Biochemist: The target is prefoldin subunit 1 from Coccomyxa, possibly just one domain of it: MEDREKQTFVELKNKMVNQSMQLKSMQQQVAVLARQGRRSALTVEELKGFPEDAKTYRTIGKAYFLAPRNEIISGLEQSQQSMVSNINDLNAKRAAVENSLKGVESELRELLTSSPALAQQLAAQEA

The starting binder is a nanobody, numbered sequentially along its chain: QVQLAESGGGLVQAGGSLRLSCAASGRTSGILIMGWFRQAPGKERDFVAGINVFNGNTYYADSVKGRFTITRDNYKNTLYLQMDSLKPEDTAVYYCKGFDFNSDERGLPYVWGQGTLVTVSS

Co-folded model of the target and the binder:
Amino acid sequence: MEDREKQTFVELKNKMVNQSMQLKSMQQQVAVLARQGRRSALTVEELKGFPEDAKTYRTIGKAYFLAPRNEIISGLEQSQQSMVSNINDLNAKRAAVENSLKGVESELRELLTSSPALAQQLAAQEA
Amino acid sequence: QVQLAESGGGLVQAGGSLRLSCAASGRTSGILIMGWFRQAPGKERDFVAGINVFNGNTYYADSVKGRFTITRDNYKNTLYLQMDSLKPEDTAVYYCKGFDFNSDERGLPYVWGQGTLVTVSS
């Protein structure tokens, strides 16, 4: 009985670690997308300062192709809208994982409260 | 990271009393269980007393029941061990231990202090 409860406690602790790592990864992904969105917005602003007939180039793979300024701007604006949508989706997923993590913390505390034998075992265990 | 620091050790005569302190610093909100261990010269480290930080329940080794009292000050994040009716066999280095569930380590990540020496003379 106590060994099963100790195993459950360890599994909950490991789940906490996994979810904490997942949160850090999602935060990093949001930061990358936010930076890319900022760069696209600045590029659009600069391109709008050029004449509409200015020679501008678009990369496709490793090649450069002449493309109208307004097509480049439209593509960057669409990409920016997609990045905002992805950030919003990631933030919703982060909130869900944060709530699950709080639930795991609560389960750990409740297990210790409901099992004095487990709490004593963990206190008395050297390693 | 959580860090533990013991203090209050010293020399005391048999029958005397001593109070050890363990100050916890850093990110302490995840500590669920704290306790005291001791290591006498030439012996393994033995459990002395423990406390569930969340509900206050205490646990004692049989050899110290009725003589030692473990308490915690939640404000100061400080663990205490009141040692009364001390005997020469209580002579040991006393270590503070904590279980930190907020650690990034899997399994049962314990944290230890550096120890404080208690010497009980006859």

Where does it sit?

Structural biologist: Against the target's helices and C-terminal tail. CDR3 reaches the N-terminal helix around target Phe9, Lys13 and Met16, while all three CDRs contact the stretch from target Glu105 to Ala123. Framework residues meet the tail around target Glu126. All structures and outcomes here come from a prediction model rather than measurement, so real binding may differ.

Biochemist: What does Gly50Ile do in the binder's CDR2?

Structural biologist: Predicted binding is much weaker. Gly50 only grazes target Ala123, and with isoleucine the model finds no reliable arrangement of the complex. There may be no room for a branched side chain so near the helix.

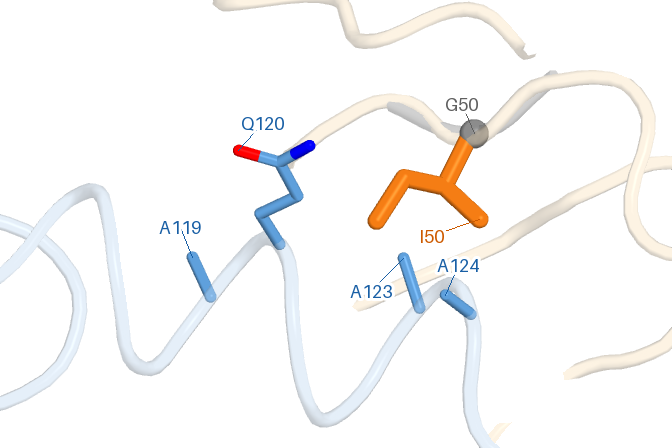
Gly50Ile near target Ala119, Gln120, Ala123 and Ala124, with the old side chain gray, the new one orange and target residues blue. Only one of the repeated predictions is pictured each time, with dashes for its possible hydrogen bonds; the discussion ignores those that don't recur across predictions.

Biochemist: And Tyr110Leu, in CDR3?

Structural biologist: This mutant ranks far lower. The tyrosine lies against target Glu126 and Ala127 and hydrogen-bonds to the backbone of target Leu122. Leucine has neither ring nor hydroxyl, and with no dependable pose to inspect, this mutant alone cannot tell us which matters.

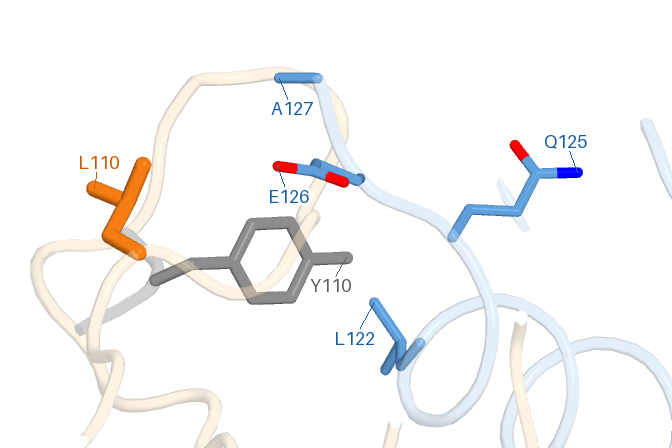
Tyr110Leu with target Leu122, Gln125, Glu126 and Ala127.

Biochemist: What about Gly107Ser, in the same loop?

Structural biologist: The modelled interaction gets weaker. The backbone of Gly107 hydrogen-bonds to target Asn14, whereas serine merely brushes target Lys13. Binder Arg106 also stops packing against Asn14. The loop may depend on the backbone freedom of glycine.

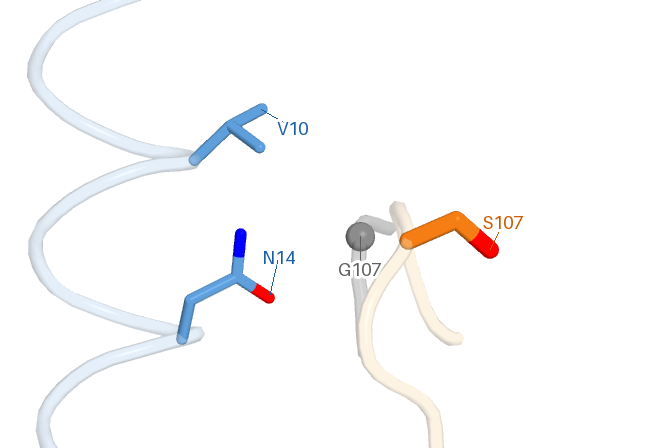
Gly107Ser with target Val10 and Asn14.

Biochemist: How does Ile31Leu fare in CDR1?

Structural biologist: It is predicted to be harmless, but brings no gain. Neither isomer keeps a steady contact with the target. Binder Ile33 loses its contact with target Leu122, at no apparent cost. The starting design remains the incumbent.

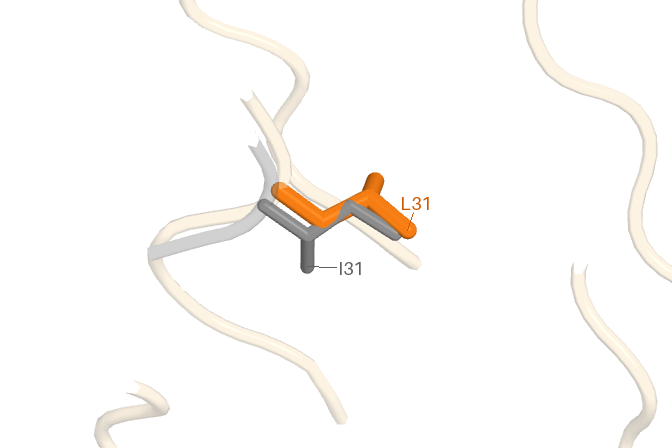
Ile31Leu, with no target residue close enough to draw.

Biochemist: Suppose we take Tyr110Phe?

Structural biologist: It ranks about level with the incumbent, so tyrosine stays. Phenylalanine gives up the hydrogen bond to target Leu122 but rests against target Gln125, Glu126 and Ala127. Taken with the leucine result, this suggests that the flat aromatic ring matters and the hydroxyl is dispensable.

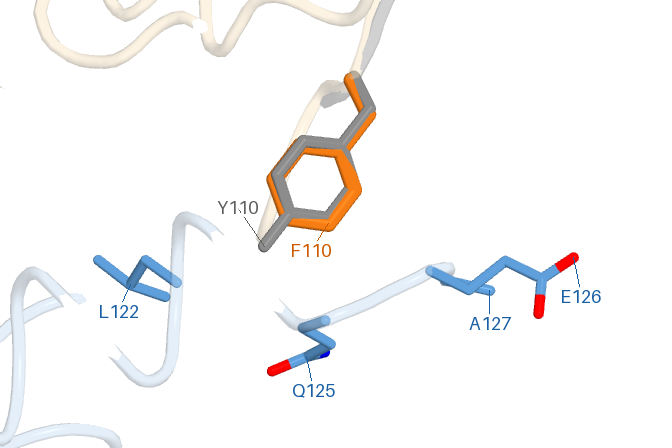
Tyr110Phe with target Leu122, Gln125, Glu126 and Ala127.

Biochemist: What happens with Asp104Trp in CDR3?

Structural biologist: The mutant is predicted to bind better and becomes the incumbent. Aspartate forms a salt bridge with target Lys24. Tryptophan sits elsewhere, among target Phe9, Leu12, Lys13, Met16 and Leu108, a largely nonpolar patch spanning two helices. Burying a broad ring there probably outweighs the ion pair, since exposed charges are already well satisfied by water.

The surroundings adjust too. Binder Leu32 and Phe99 gain contact with target Leu108, and Phe99 also reaches target Leu122, which binder Ile33 leaves. Binder Phe101 and Ser103 lose their backbone hydrogen bonds to target Lys13.

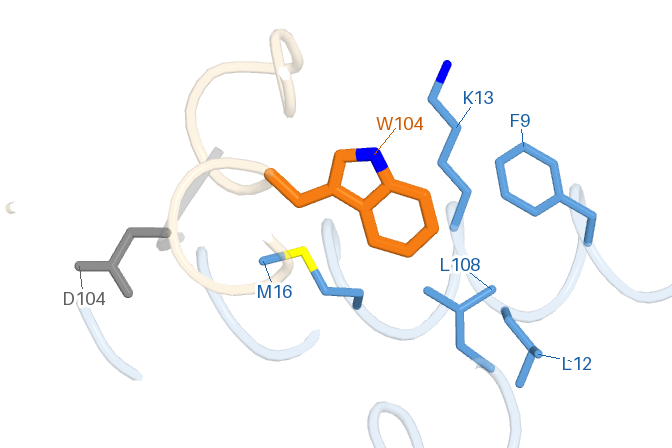
Asp104Trp with target Phe9, Leu12, Lys13, Met16 and Leu108.

Biochemist: With that tryptophan in place, what does Ser29Asp do in CDR1?

Structural biologist: The replacement is predicted to be harmful. Both serine and aspartate only skim target Glu105, and binder Phe101 takes over from Phe99 against target Leu108. Repulsion between the two acids is conceivable, but such marginal contact offers no clear explanation.

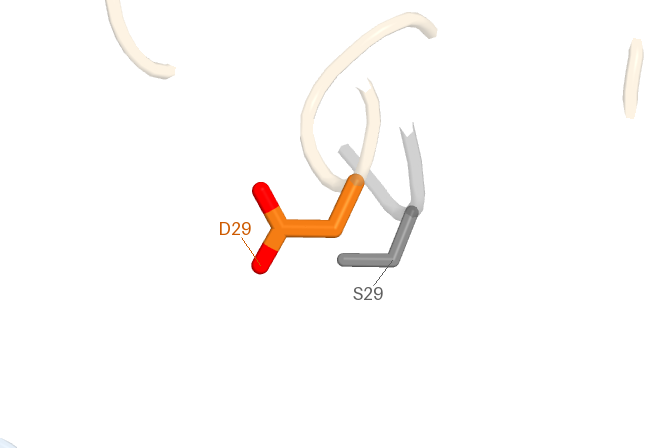
Ser29Asp, with no target residue close enough to draw.

Biochemist: And Gly30Arg, next door?

Structural biologist: It ranks lower. Glycine hardly reaches target Glu105, while arginine makes a salt bridge with it, so the contacts alone don't account for the result. Perhaps CDR1 needs glycine's flexibility, or the positive charge of nearby target Arg109 offsets the new pairing.

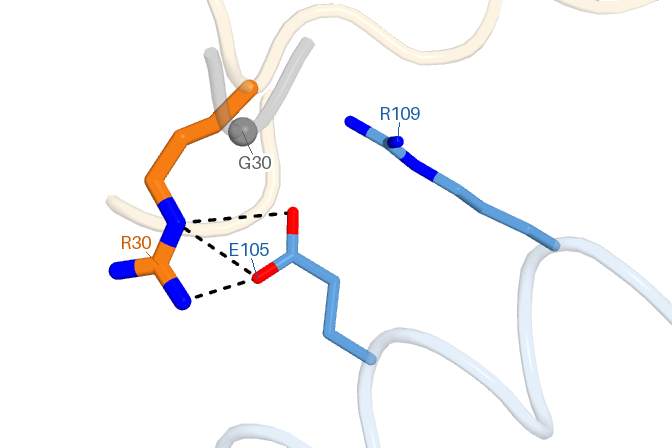
Gly30Arg with target Glu105 and Arg109.

Biochemist: What about Glu105Thr, in the binder's own CDR3?

Structural biologist: The modelled interaction gets stronger, and this mutant is the new incumbent. The glutamate makes only glancing contact with target Met16 and Ser20. Threonine nestles against target Met16 and Leu101, and its backbone hydrogen-bonds to Ser20. A compact, uncharged side chain with a methyl group plausibly suits these greasy neighbours better than a carboxylate. The gain comes even though binder Phe99 loses contact with target Phe9 and Leu108.

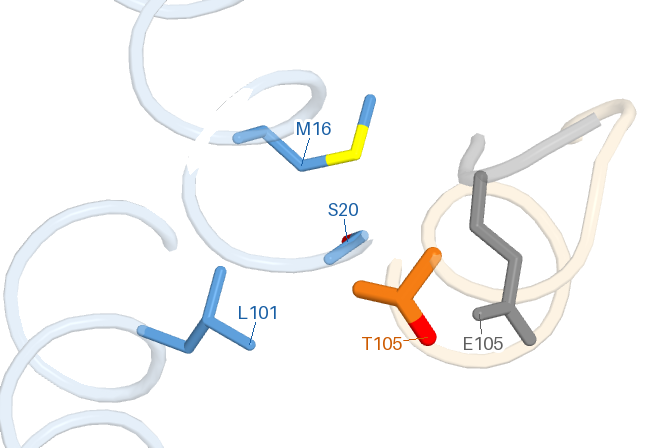
Binder Glu105Thr with target Met16, Ser20 and Leu101.

Biochemist: How does Gly107Gln do on that background?

Structural biologist: Predicted binding is weaker. Neither residue has a lasting contact with the target here, so the effect looks indirect. Binder Thr105 loses target Met16 and Ser20, and binder Phe101 loses target Leu101. In exchange, binder Phe99 and Leu108 meet target Phe9, and binder Tyr110 regains its hydrogen bond, apparently not enough to compensate. As with serine, a side chain here seems to disturb the loop.

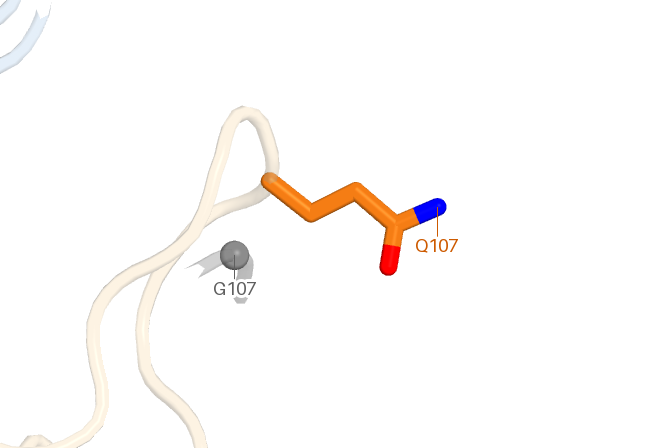
Gly107Gln, with no target residue close enough to draw.

Biochemist: What if the binder carries Thr105Gly?

Structural biologist: It is predicted to bind worse. Threonine's packing against target Met16 and Leu101 and its hydrogen bond to Ser20 give way to faint contact with Met16 and Ser20. Binder Phe101 also leaves Leu101, although Phe99 returns to target Phe9. Threonine therefore seems to offer more than the absence of a charge: its side chain fills space and may steady the backbone.

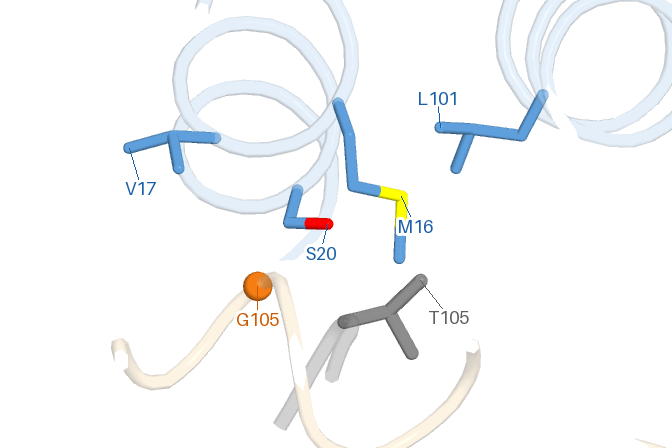
Thr105Gly with target Met16, Val17, Ser20 and Leu101.

Biochemist: Does Gly30Arg behave differently now that the incumbent has Thr105?

Structural biologist: It is predicted to be harmful again, and this time severely. Gly30 lies just within reach of target Glu105 and Arg109, and the arginine mutant yields no trustworthy pose. Arginine suits this position poorly on both backgrounds, though the cause stays uncertain.

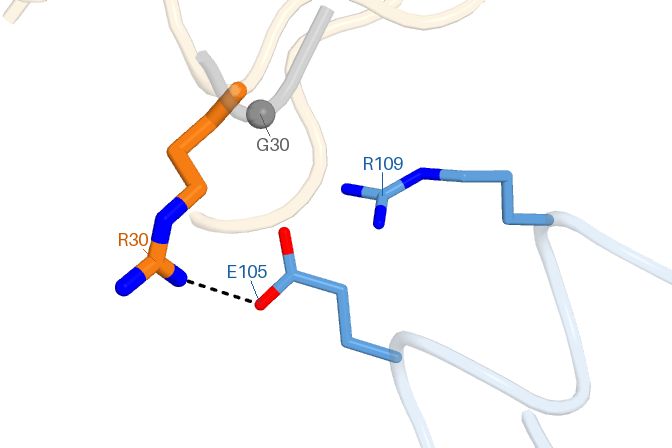
Gly30Arg with target Glu105 and Arg109.

Biochemist: And Ser29Asp on this same incumbent?

Structural biologist: Predicted binding is essentially unchanged, and serine is kept. The backbone of Ser29 now hydrogen-bonds to target Arg109, while aspartate lacks that bond and only brushes target Glu105. The contacts don't reveal why the earlier penalty disappears, but they caution against assuming that a replacement acts alike in every context.

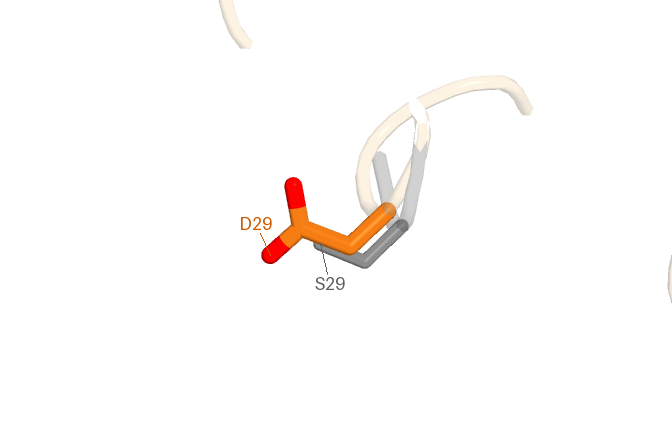
Ser29Asp, with no target residue near enough to show.

Biochemist: What does Ile31Leu do here?

Structural biologist: Once more it ranks about the same and is not adopted. Both side chains stay clear of the target. Binder Thr105 loses its hydrogen bond to target Ser20, which hints that this bond is not the main source of threonine's advantage.

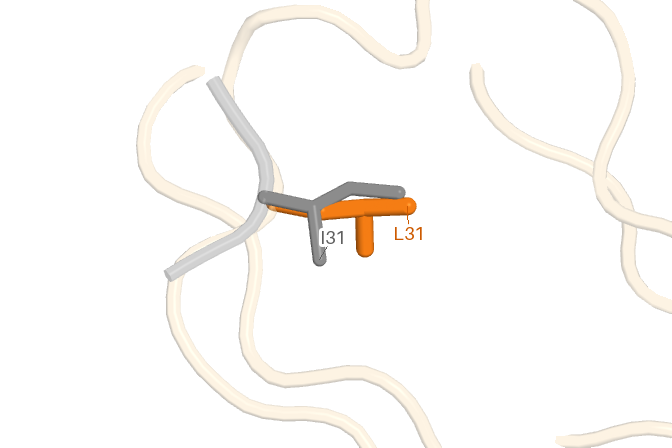
Ile31Leu, with no target residue near enough to show.

Biochemist: What about Asn55Leu in CDR2?

Structural biologist: The modelled interaction gets weaker. Asparagine and leucine both rest against target Thr113, so the contacts leave the difference unexplained. A polar amide may suit this spot better, or asparagine may help the loop turn.

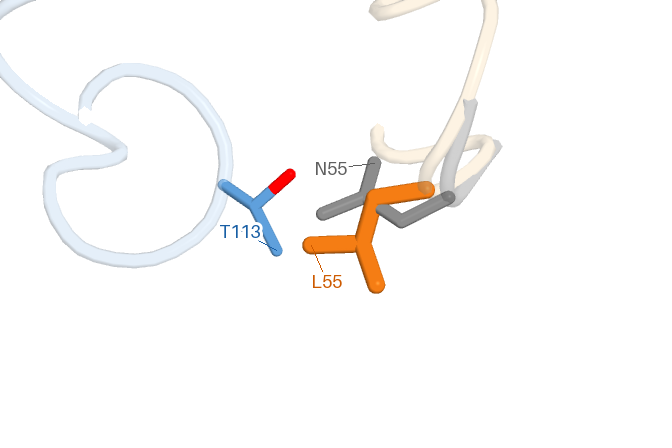
Asn55Leu with target Thr113.

Biochemist: And Asn57Gly, in that loop too?

Structural biologist: It is predicted to be harmless, with no benefit, so the incumbent stands. Asparagine scarcely meets target Pro116, and glycine has no steady contact. Binder Phe54 comes away from target Arg109 without a noticeable penalty, suggesting some slack in this part of CDR2.

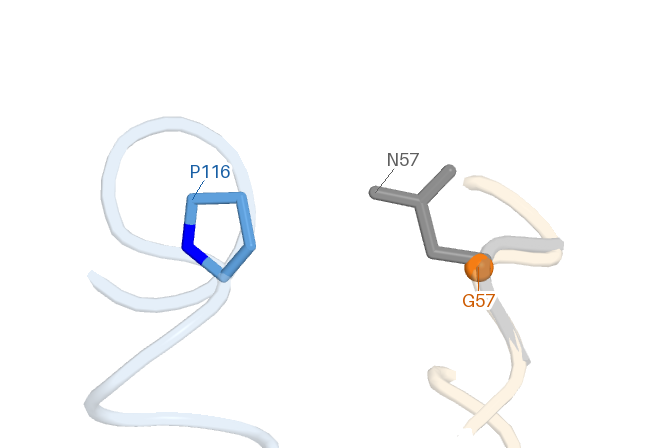
Asn57Gly with target Pro116.

Biochemist: Which design comes out best overall?

Structural biologist: The one with Asp104Trp+Glu105Thr. It ranks far higher than the start, although its predicted interface is only moderately confident. Its sequence is: QVQLAESGGGLVQAGGSLRLSCAASGRTSGILIMGWFRQAPGKERDFVAGINVFNGNTYYADSVKGRFTITRDNYKNTLYLQMDSLKPEDTAVYYCKGFDFNSWTRGLPYVWGQGTLVTVSS

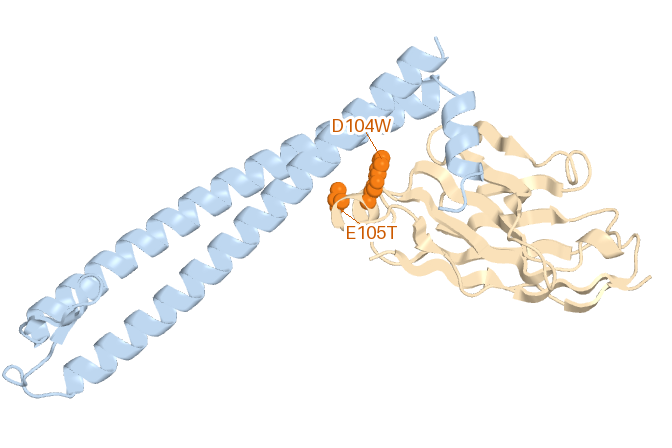
The whole final complex, with the target pale blue, the binder pale orange and the side chains that differ from the start as orange spheres.

Biochemist: So what does this target want from a binder?

Structural biologist: The predictions favor nonpolar coverage across its helices. That means a large aromatic at binder position 104, against target Phe9, Lys13, Met16 and Leu108, and a compact side chain such as threonine at binder position 105, against target Met16 and Leu101. Near the tail, binder position 110 does well with an aromatic ring, either tyrosine or phenylalanine.

Other binder residues carry much of the modelled interface, though no mutant tests them. Phe101 shares the patch around target Met16 and Leu101. Leu32, Ile33 and Phe99 cover target Leu108, Leu112 and Leu122 between them. Phe37, Phe47 and Trp112 line the target's far end, where binder Arg45 pairs with target Glu126 and binder Lys97 hydrogen-bonds to the backbone of target Gln125.

The predictions also favor keeping the binder's glycines at 30, 50 and 107, avoiding leucine at 55 and 110, and not reducing 105 to glycine. Aspartate at 29 is neutral at best, while 31 and 57 tolerate the replacements tried. A salt bridge is no guarantee of stronger predicted binding: here the gains come with side chains that fit the target's nonpolar surface.